# Designing a minibinder against a NIF family HAD-type phosphatase

The target was a NIF family HAD-type phosphatase from Gammaproteobacteria.

Target sequence: MKKIILICLDIEGTLISNAVSQIPRPHLYHFLTEVNKLADLVLYTSVSPTRTRKIQNLFVDEGVVPDWFGKLDALHPIGTTKPKAVAASYAPTASRIFLVDDQEACIEEIEQDWWVAVHEYLPPYNTDDKELLRVLGELQMRCMTCSQLSNPS

Starting binder: MLEFDFEFSDDELGQYAYEVFLARLERKERLAKRNGGDEKALYRSFFSEETLADMVEAYAEENGDPEKVASFYEKLKPLFSFFKKKLLQ

Structure prediction before any mutation:
Amino acid sequence: MKKIILICLDIEGTLISNAVSQIPRPHLYHFLTEVNKLADLVLYTSVSPTRTRKIQNLFVDEGVVPDWFGKLDALHPIGTTKPKAVAASYAPTASRIFLVDDQEACIEEIEQDWWVAVHEYLPPYNTDDKELLRVLGELQMRCMTCSQLSNPS
Amino acid sequence: MLEFDFEFSDDELGQYAYEVFLARLERKERLAKRNGGDEKALYRSFFSEETLADMVEAYAEENGDPEKVASFYEKLKPLFSFFKKKLLQ
Repeated sequence: MKKIILICLDIEGTLISNAVSQIPRPHLYHFLTEVNKLADLVLYTSVSPTRTRKIQNLFVDEGVVPDWFGKLDALHPIGTTKPKAVAASYAPTASRIFLVDDQEACIEEIEQDWWVAVHEYLPPYNTDDKELLRVLGELQMRCMTCSQLSNPS
Repeated sequence: MLEFDFEFSDDELGQYAYEVFLARLERKERLAKRNGGDEKALYRSFFSEETLADMVEAYAEENGDPEKVASFYEKLKPLFSFFKKKLLQ
């Protein structure tokens, strides 16, 4: 059954360090588990399709993400931004769509409302980083509000 | 002591290669310890042409400059050689 909310997840700087070092951000497993209760999930990443699949499989094999993370679909932008329309086409029954991303530059100027900003995960990749917990709280609040808007025009 | 004093390159690419190498190695070491301490098997798997190639491929996918990709590979080779000897004995 598809949920009425879609949450699009960036990978680099948001859930992990980057596609080269592949360091999972603290609280990643918990974050994914709780966000999956709120919405359908899709990856929305500039990381190549092949590399994205490798990271998904690696993290499942290492137990740092839930098993279903390896089965998430991925959207890959063509240009420098991540248009909301691509996510809407992926999930035409979703009434609300959010993008969790650390890069403001990937957000089209007129689409700021769907962006859930994340502070970029940067060296030295502190193990006490709590940003995914903060983002989870924001998503929980937005998704509660969104339930009152289940029939957008 | 040499592990703590392994020379960082003043070159930014060399510093990045070292950071990537350490991040991937340290994660594998932590997983090996959690899984009952089969570190030797994990190091044999980590210190392989496949792992080195994957790190270079990952870099190349984010940086299309062939000269930088070749340089990244050249920075990784001595790291692999040095730590392979130290950890696999």

Every structure and binding outcome here came from computation, with nothing measured experimentally.

## E7D and Y16L

Binder E7 sat in a loop with no stable target contact, while Y16 in helix 1 grazed target N18 and V20. With both substitutions, predicted affinity rose, and this variant became the incumbent.

D7 made no contact and L16 only brushed target N18, but binder E19 gained hydrogen bonds to target N18 and S21 and packed against S21. Removing the bulky ring may have let helix 1 settle closer, although neither substitution was tried alone.

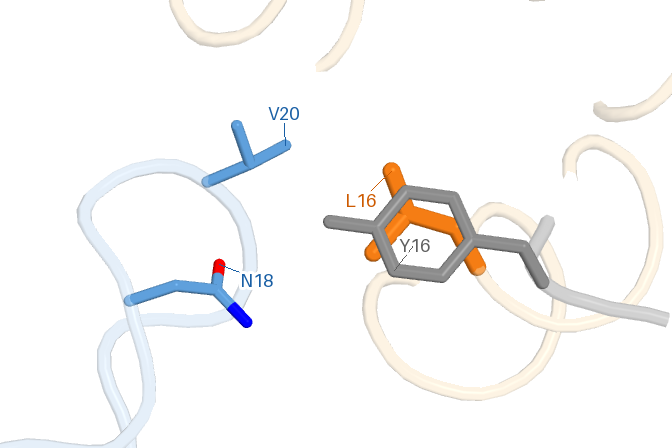
Y16L with target N18 and V20, showing the old side chain in gray, the new one in orange and target residues in blue. Dashes in these pictures mark polar contacts in a single prediction; the discussion ignores those that don't recur across predictions.

## V20T

Binder V20, in helix 1, rested against target V20 and S21. Threonine was predicted to improve binding and was carried forward.

T20 kept the same partners, while binder L16 and F72 gained packing against target V20 and binder A58 lost it. Threonine retains valine's branched shape and adds a hydroxyl, which plausibly suited this partly polar loop.

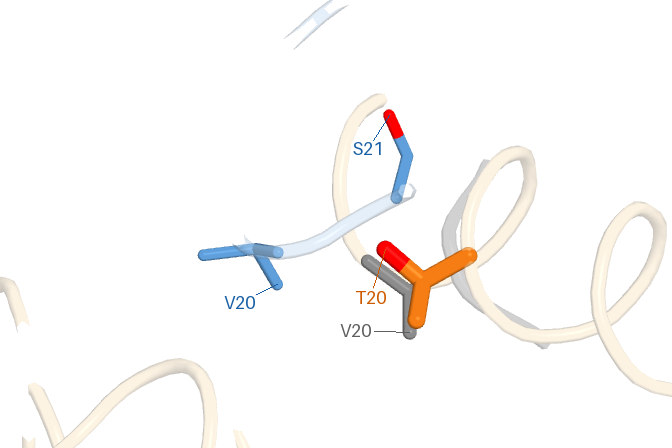
V20T with target V20 and S21.

## M1G and M55I

Neither the binder's terminal M1 nor M55 in helix 3 engaged the target consistently. Predicted affinity fell sharply, so the incumbent stayed.

The new residues made no stable contacts either. Binder E19 left target Y125, while binder A58 and E61 settled against target R51. These shifts hardly explained so large a loss; branched isoleucine may have disturbed the binder's own packing.

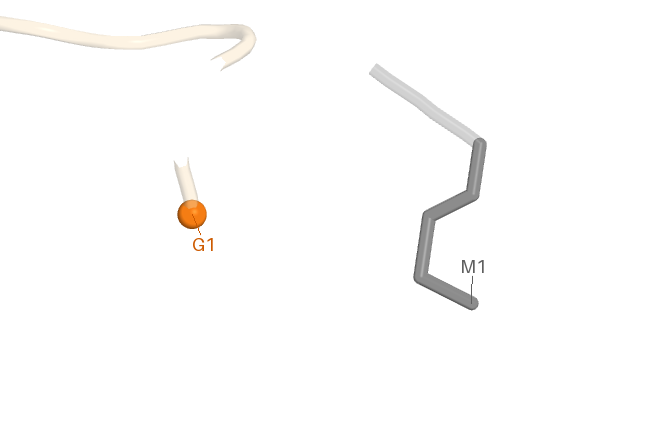
M1G, with the old binder laid onto the new pose and no target residue close enough to draw.

## E57D and E61G

In binder helix 3, E57 formed a salt bridge with target K54, and E61 with target R51 and K54. The variant underperformed in silico and was dropped.

The shorter D57 paired with target R51 instead, G61 made no contact, and binder E62 stopped packing against R51. Glycine removes a charge and tends to loosen helices, making it a likely but unisolated cause.

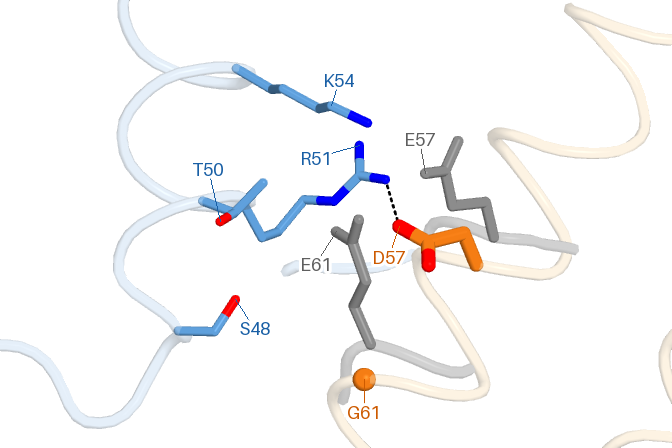
E57D and E61G with target S48, T50, R51 and K54.

## E62Q

Binder E62, in helix 3, nestled against target A19, V47 and R51 and hydrogen-bonded to the backbone and side chain of S48. Glutamine was predicted to impair binding and was not kept.

Q62 only skimmed target E12, A19 and V20, without the S48 bonds. Since glutamine is nearly the same size, the site probably favored the carboxylate, whose oxygens can both accept hydrogen bonds.

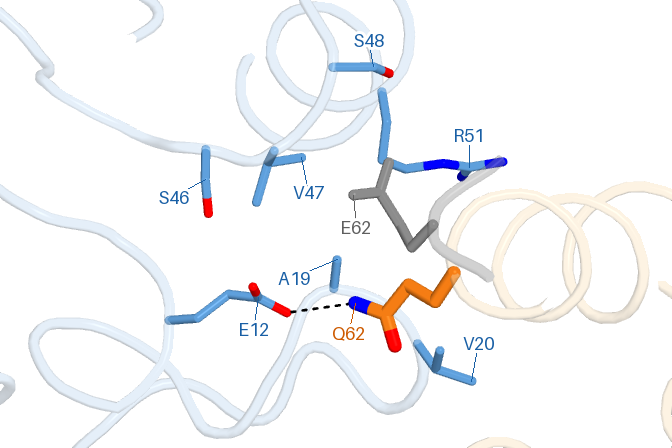
E62Q with target E12, A19, V20, V47, S48 and R51.

## L31R

Binder L31, in helix 1, lightly touched target D61 and E62. The arginine variant was inferior by the score, and leucine remained.

R31 did form a salt bridge with target E62, so the contacts did not explain the loss. Binder R30 already paired with that glutamate, and another arginine may have crowded the positive charges.

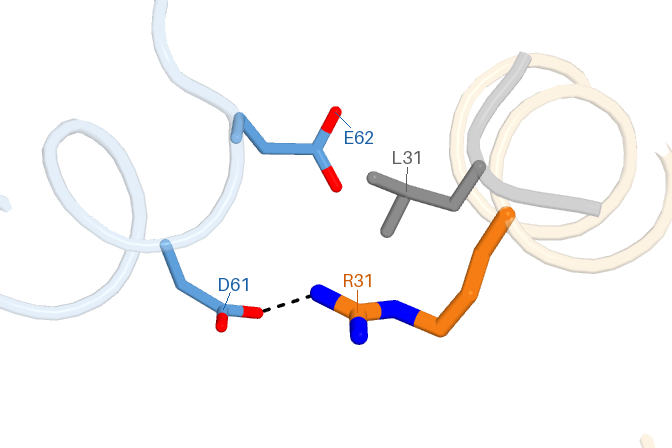
L31R with target D61 and E62.

## R27K and E62Q

Binder R27, in helix 1, lay against target L58 and E62, while binder E62 held target S48 and its surroundings. Predicted affinity fell, leaving the incumbent in place.

K27 still touched target E62 and hydrogen-bonded to the target Q22 backbone, but Q62 retained only target A19. The missing S48 bonds again offered a likely reason, which lysine did not make up for.

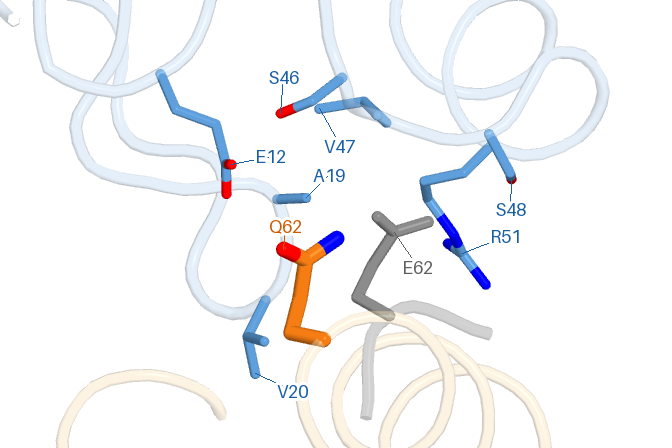
E62Q with target A19, V47, S48 and R51.

## Q15K and A53K

Binder Q15 in helix 1 and A53 in helix 3 had no persistent target partners. This pair underperformed by a wide margin in silico and was discarded.

Neither lysine found a partner, and binder R34 lost its hydrogen bond to the target E62 backbone. The cause was unclear from the contacts, though added positive charge on helix 3 might have opposed target R51 and K54.

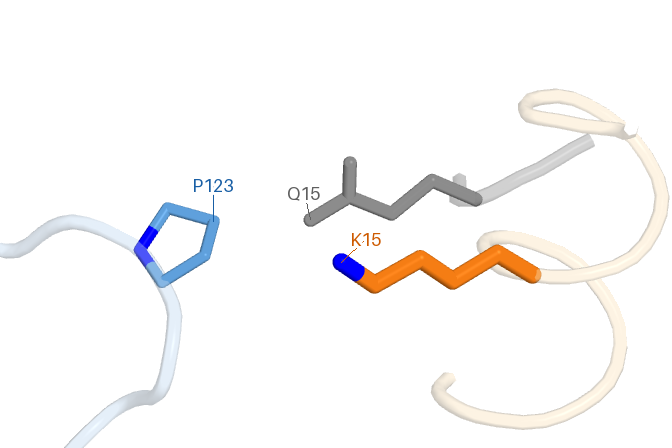
Q15K with target P123.

## R24Y and R30N

In binder helix 1, R24 hydrogen-bonded to the backbone of target V20 and S21, close to the like-charged target R51. Binder R30 formed a salt bridge with target E62. Predicted affinity was essentially unchanged, and the incumbent was retained.

Y24 hydrogen-bonded to target Q22, N30 made no contact, and binder R27 picked up the target S21 backbone. New bonds and reduced repulsion may have balanced the losses.

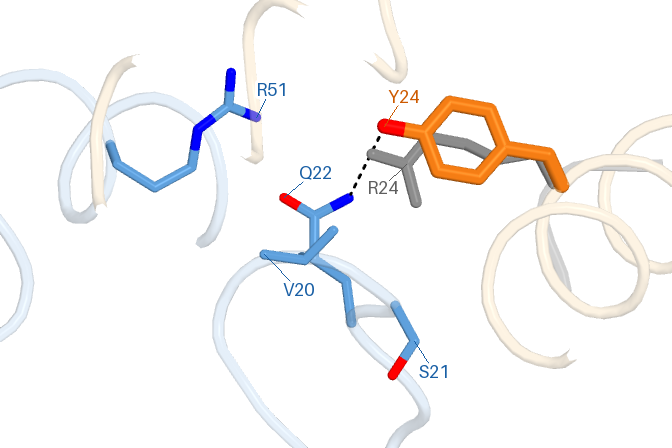
R24Y with target V20, S21, Q22 and R51.

## E62H

Histidine replaced the binder glutamate that bonded to target S48 amid A19, V47 and R51. By the score, the variant was inferior, and it was set aside.

H62 leaned on target V20 instead. Its mostly neutral ring probably could not reproduce the carboxylate's bonds, and new salt bridges from binder D54 to target R51 and K54 did not compensate.

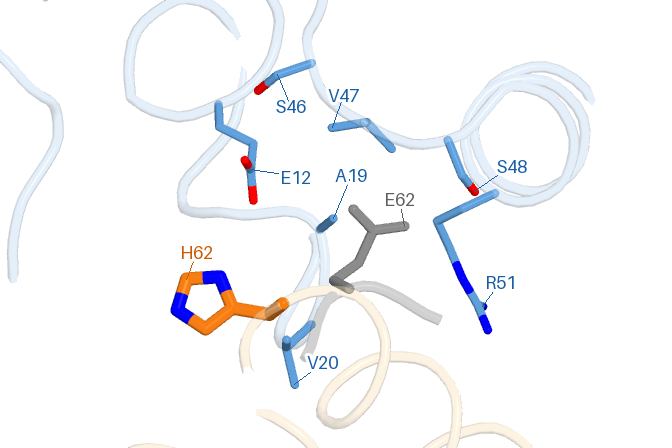
E62H with target A19, V20, V47, S48 and R51.

## Y59P

Binder Y59, in helix 3, packed against target V20. Proline lowered predicted affinity, so tyrosine stayed.

P59 still met target V20, now joined by binder A58, while binder E19 slipped off target S21. Proline lacks a backbone amide hydrogen and likely strained the helix.

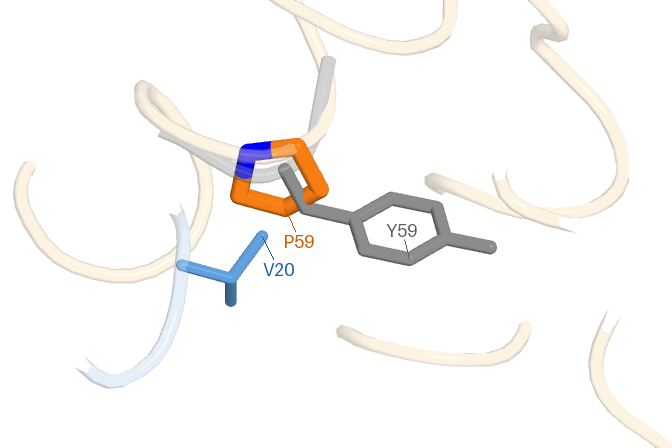
Y59P with target V20.

## R24L and E61P

Binder R24 bonded to the backbone of target V20 and S21, and binder E61 paired with target R51 and K54. Together the substitutions were predicted to impair binding severely, and neither was kept.

The binder could not be placed reliably, so no new contacts could be read. Leucine's side chain cannot donate hydrogen bonds, and proline removes a charge while disrupting a helix; either could have contributed.

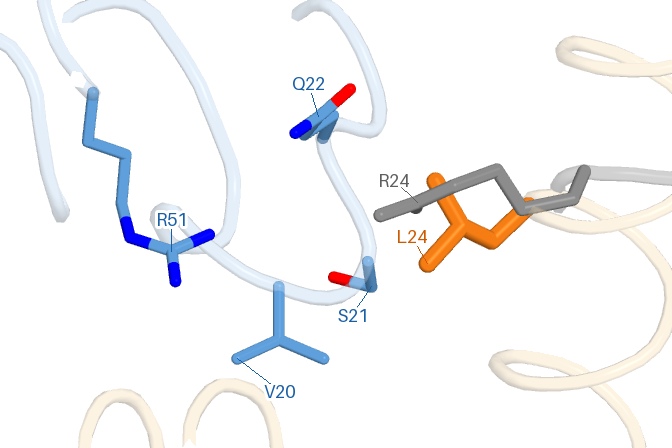
R24L with target V20, S21, Q22 and R51.

## K75H

Binder K75, in helix 4, had no lasting contact with the target. The histidine variant underperformed the incumbent in silico and was dropped.

H75 made no contact either. Among other shifts, binder E62 approached the like-charged target E12 and binder E19 lost its packing against target S21, suggesting an indirect effect of uncertain origin.

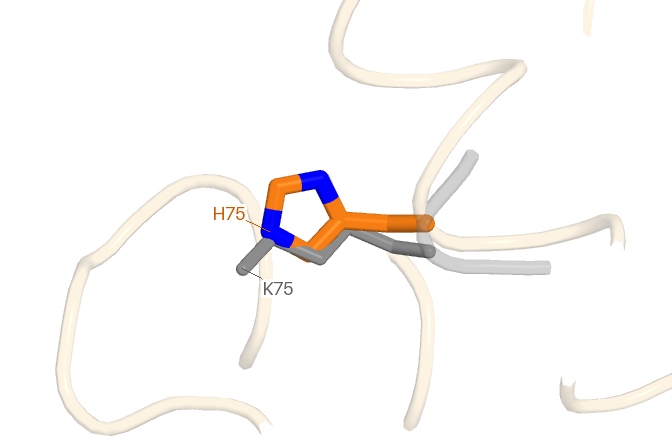
K75H, with no target residue near enough to draw.

## R34A and E62F

Binder R34, in helix 1, hydrogen-bonded to the target E62 backbone, while binder E62 occupied the site around target S48. Predicted affinity declined, and the incumbent stood.

A34 lost contact, F62 lay against target V20, and binder R24 lost its bond to the V20 backbone. Phenylalanine's inability to bond with S48 fitted the other results at position 62, although R34A may have shared the cost.

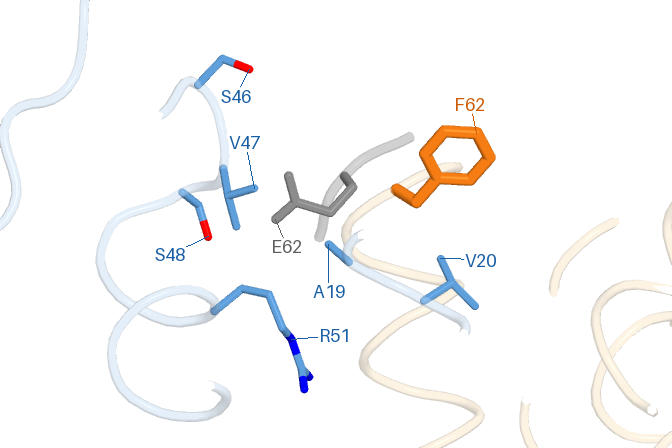
E62F with target A19, V20, V47, S48 and R51.

## E57S

Binder E57 reached from helix 3 to form a salt bridge with target K54. Serine performed about equally in silico and was not adopted.

S57 merely brushed target R51. The bridge seemed dispensable, perhaps because binder E61 also paired with K54, which strengthened the suspicion that E61G had driven the earlier loss.

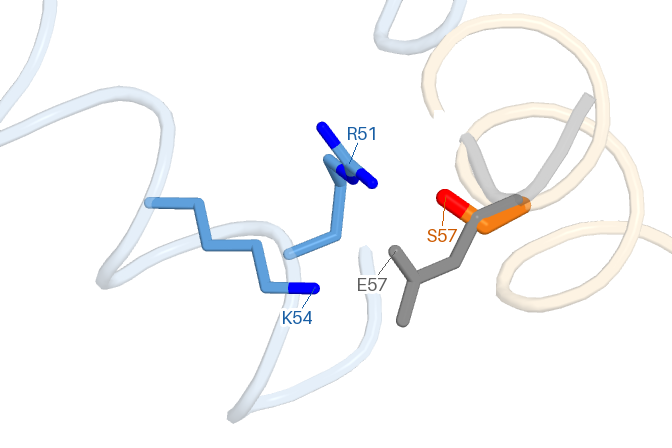
E57S with target R51 and K54.

## E19V

Binder E19, in helix 1, lay against target S21 and Y125. Valine was predicted to impair binding, and glutamate was retained.

V19 kept target Y125 but lost S21. A short, nonpolar side chain was probably less able to span the aromatic ring and the polar serine.

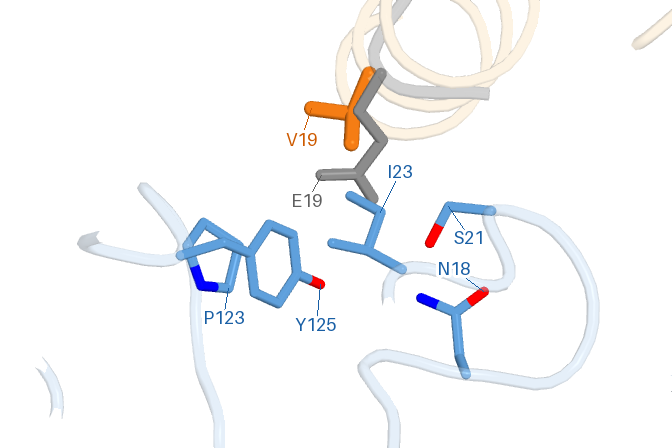
E19V with target N18, S21, I23, P123 and Y125.

## Final design: E7D, Y16L and V20T

The best design carried these three substitutions. It was far superior to the starting binder by the score, and its interface was predicted with confidence.

Final binder: MLEFDFDFSDDELGQLAYETFLARLERKERLAKRNGGDEKALYRSFFSEETLADMVEAYAEENGDPEKVASFYEKLKPLFSFFKKKLLQ

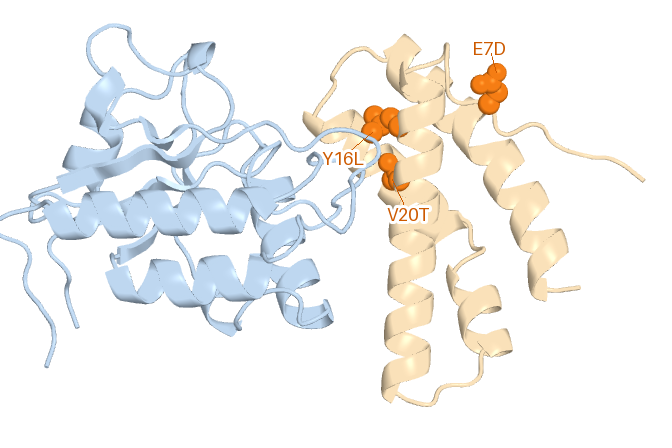
The final complex, with the target in pale blue, the binder in pale orange and the side chains changed by E7D, Y16L and V20T as orange spheres.

## What the predictions favored

At the target loop from N18 to I23, the predictions favored modest side chains on binder helix 1: threonine at 20 and leucine at 16, the latter tried only alongside E7D. These joined the binder's aromatic Y59 and F72 around target V20. Binder A23 met target I23, and the long, polar E19 spanned target S21 and Y125.

On binder helix 3, glutamate at 62 was the clearest preference: glutamine, histidine and phenylalanine all lost the bonds to target S48. An acid at binder 61 also appeared useful opposite target R51 and K54, whereas position 57 tolerated serine. Binder arginines 27, 30 and 34 surrounded target E62, and R24 held the target loop's backbone, although R24Y with R30N was tolerated.

The predictions disfavored a further arginine at binder 31 and variants that put proline or glycine into helix 3. Positions without target contacts also called for caution, since K75H, M1G with M55I, and Q15K with A53K all lowered predicted affinity.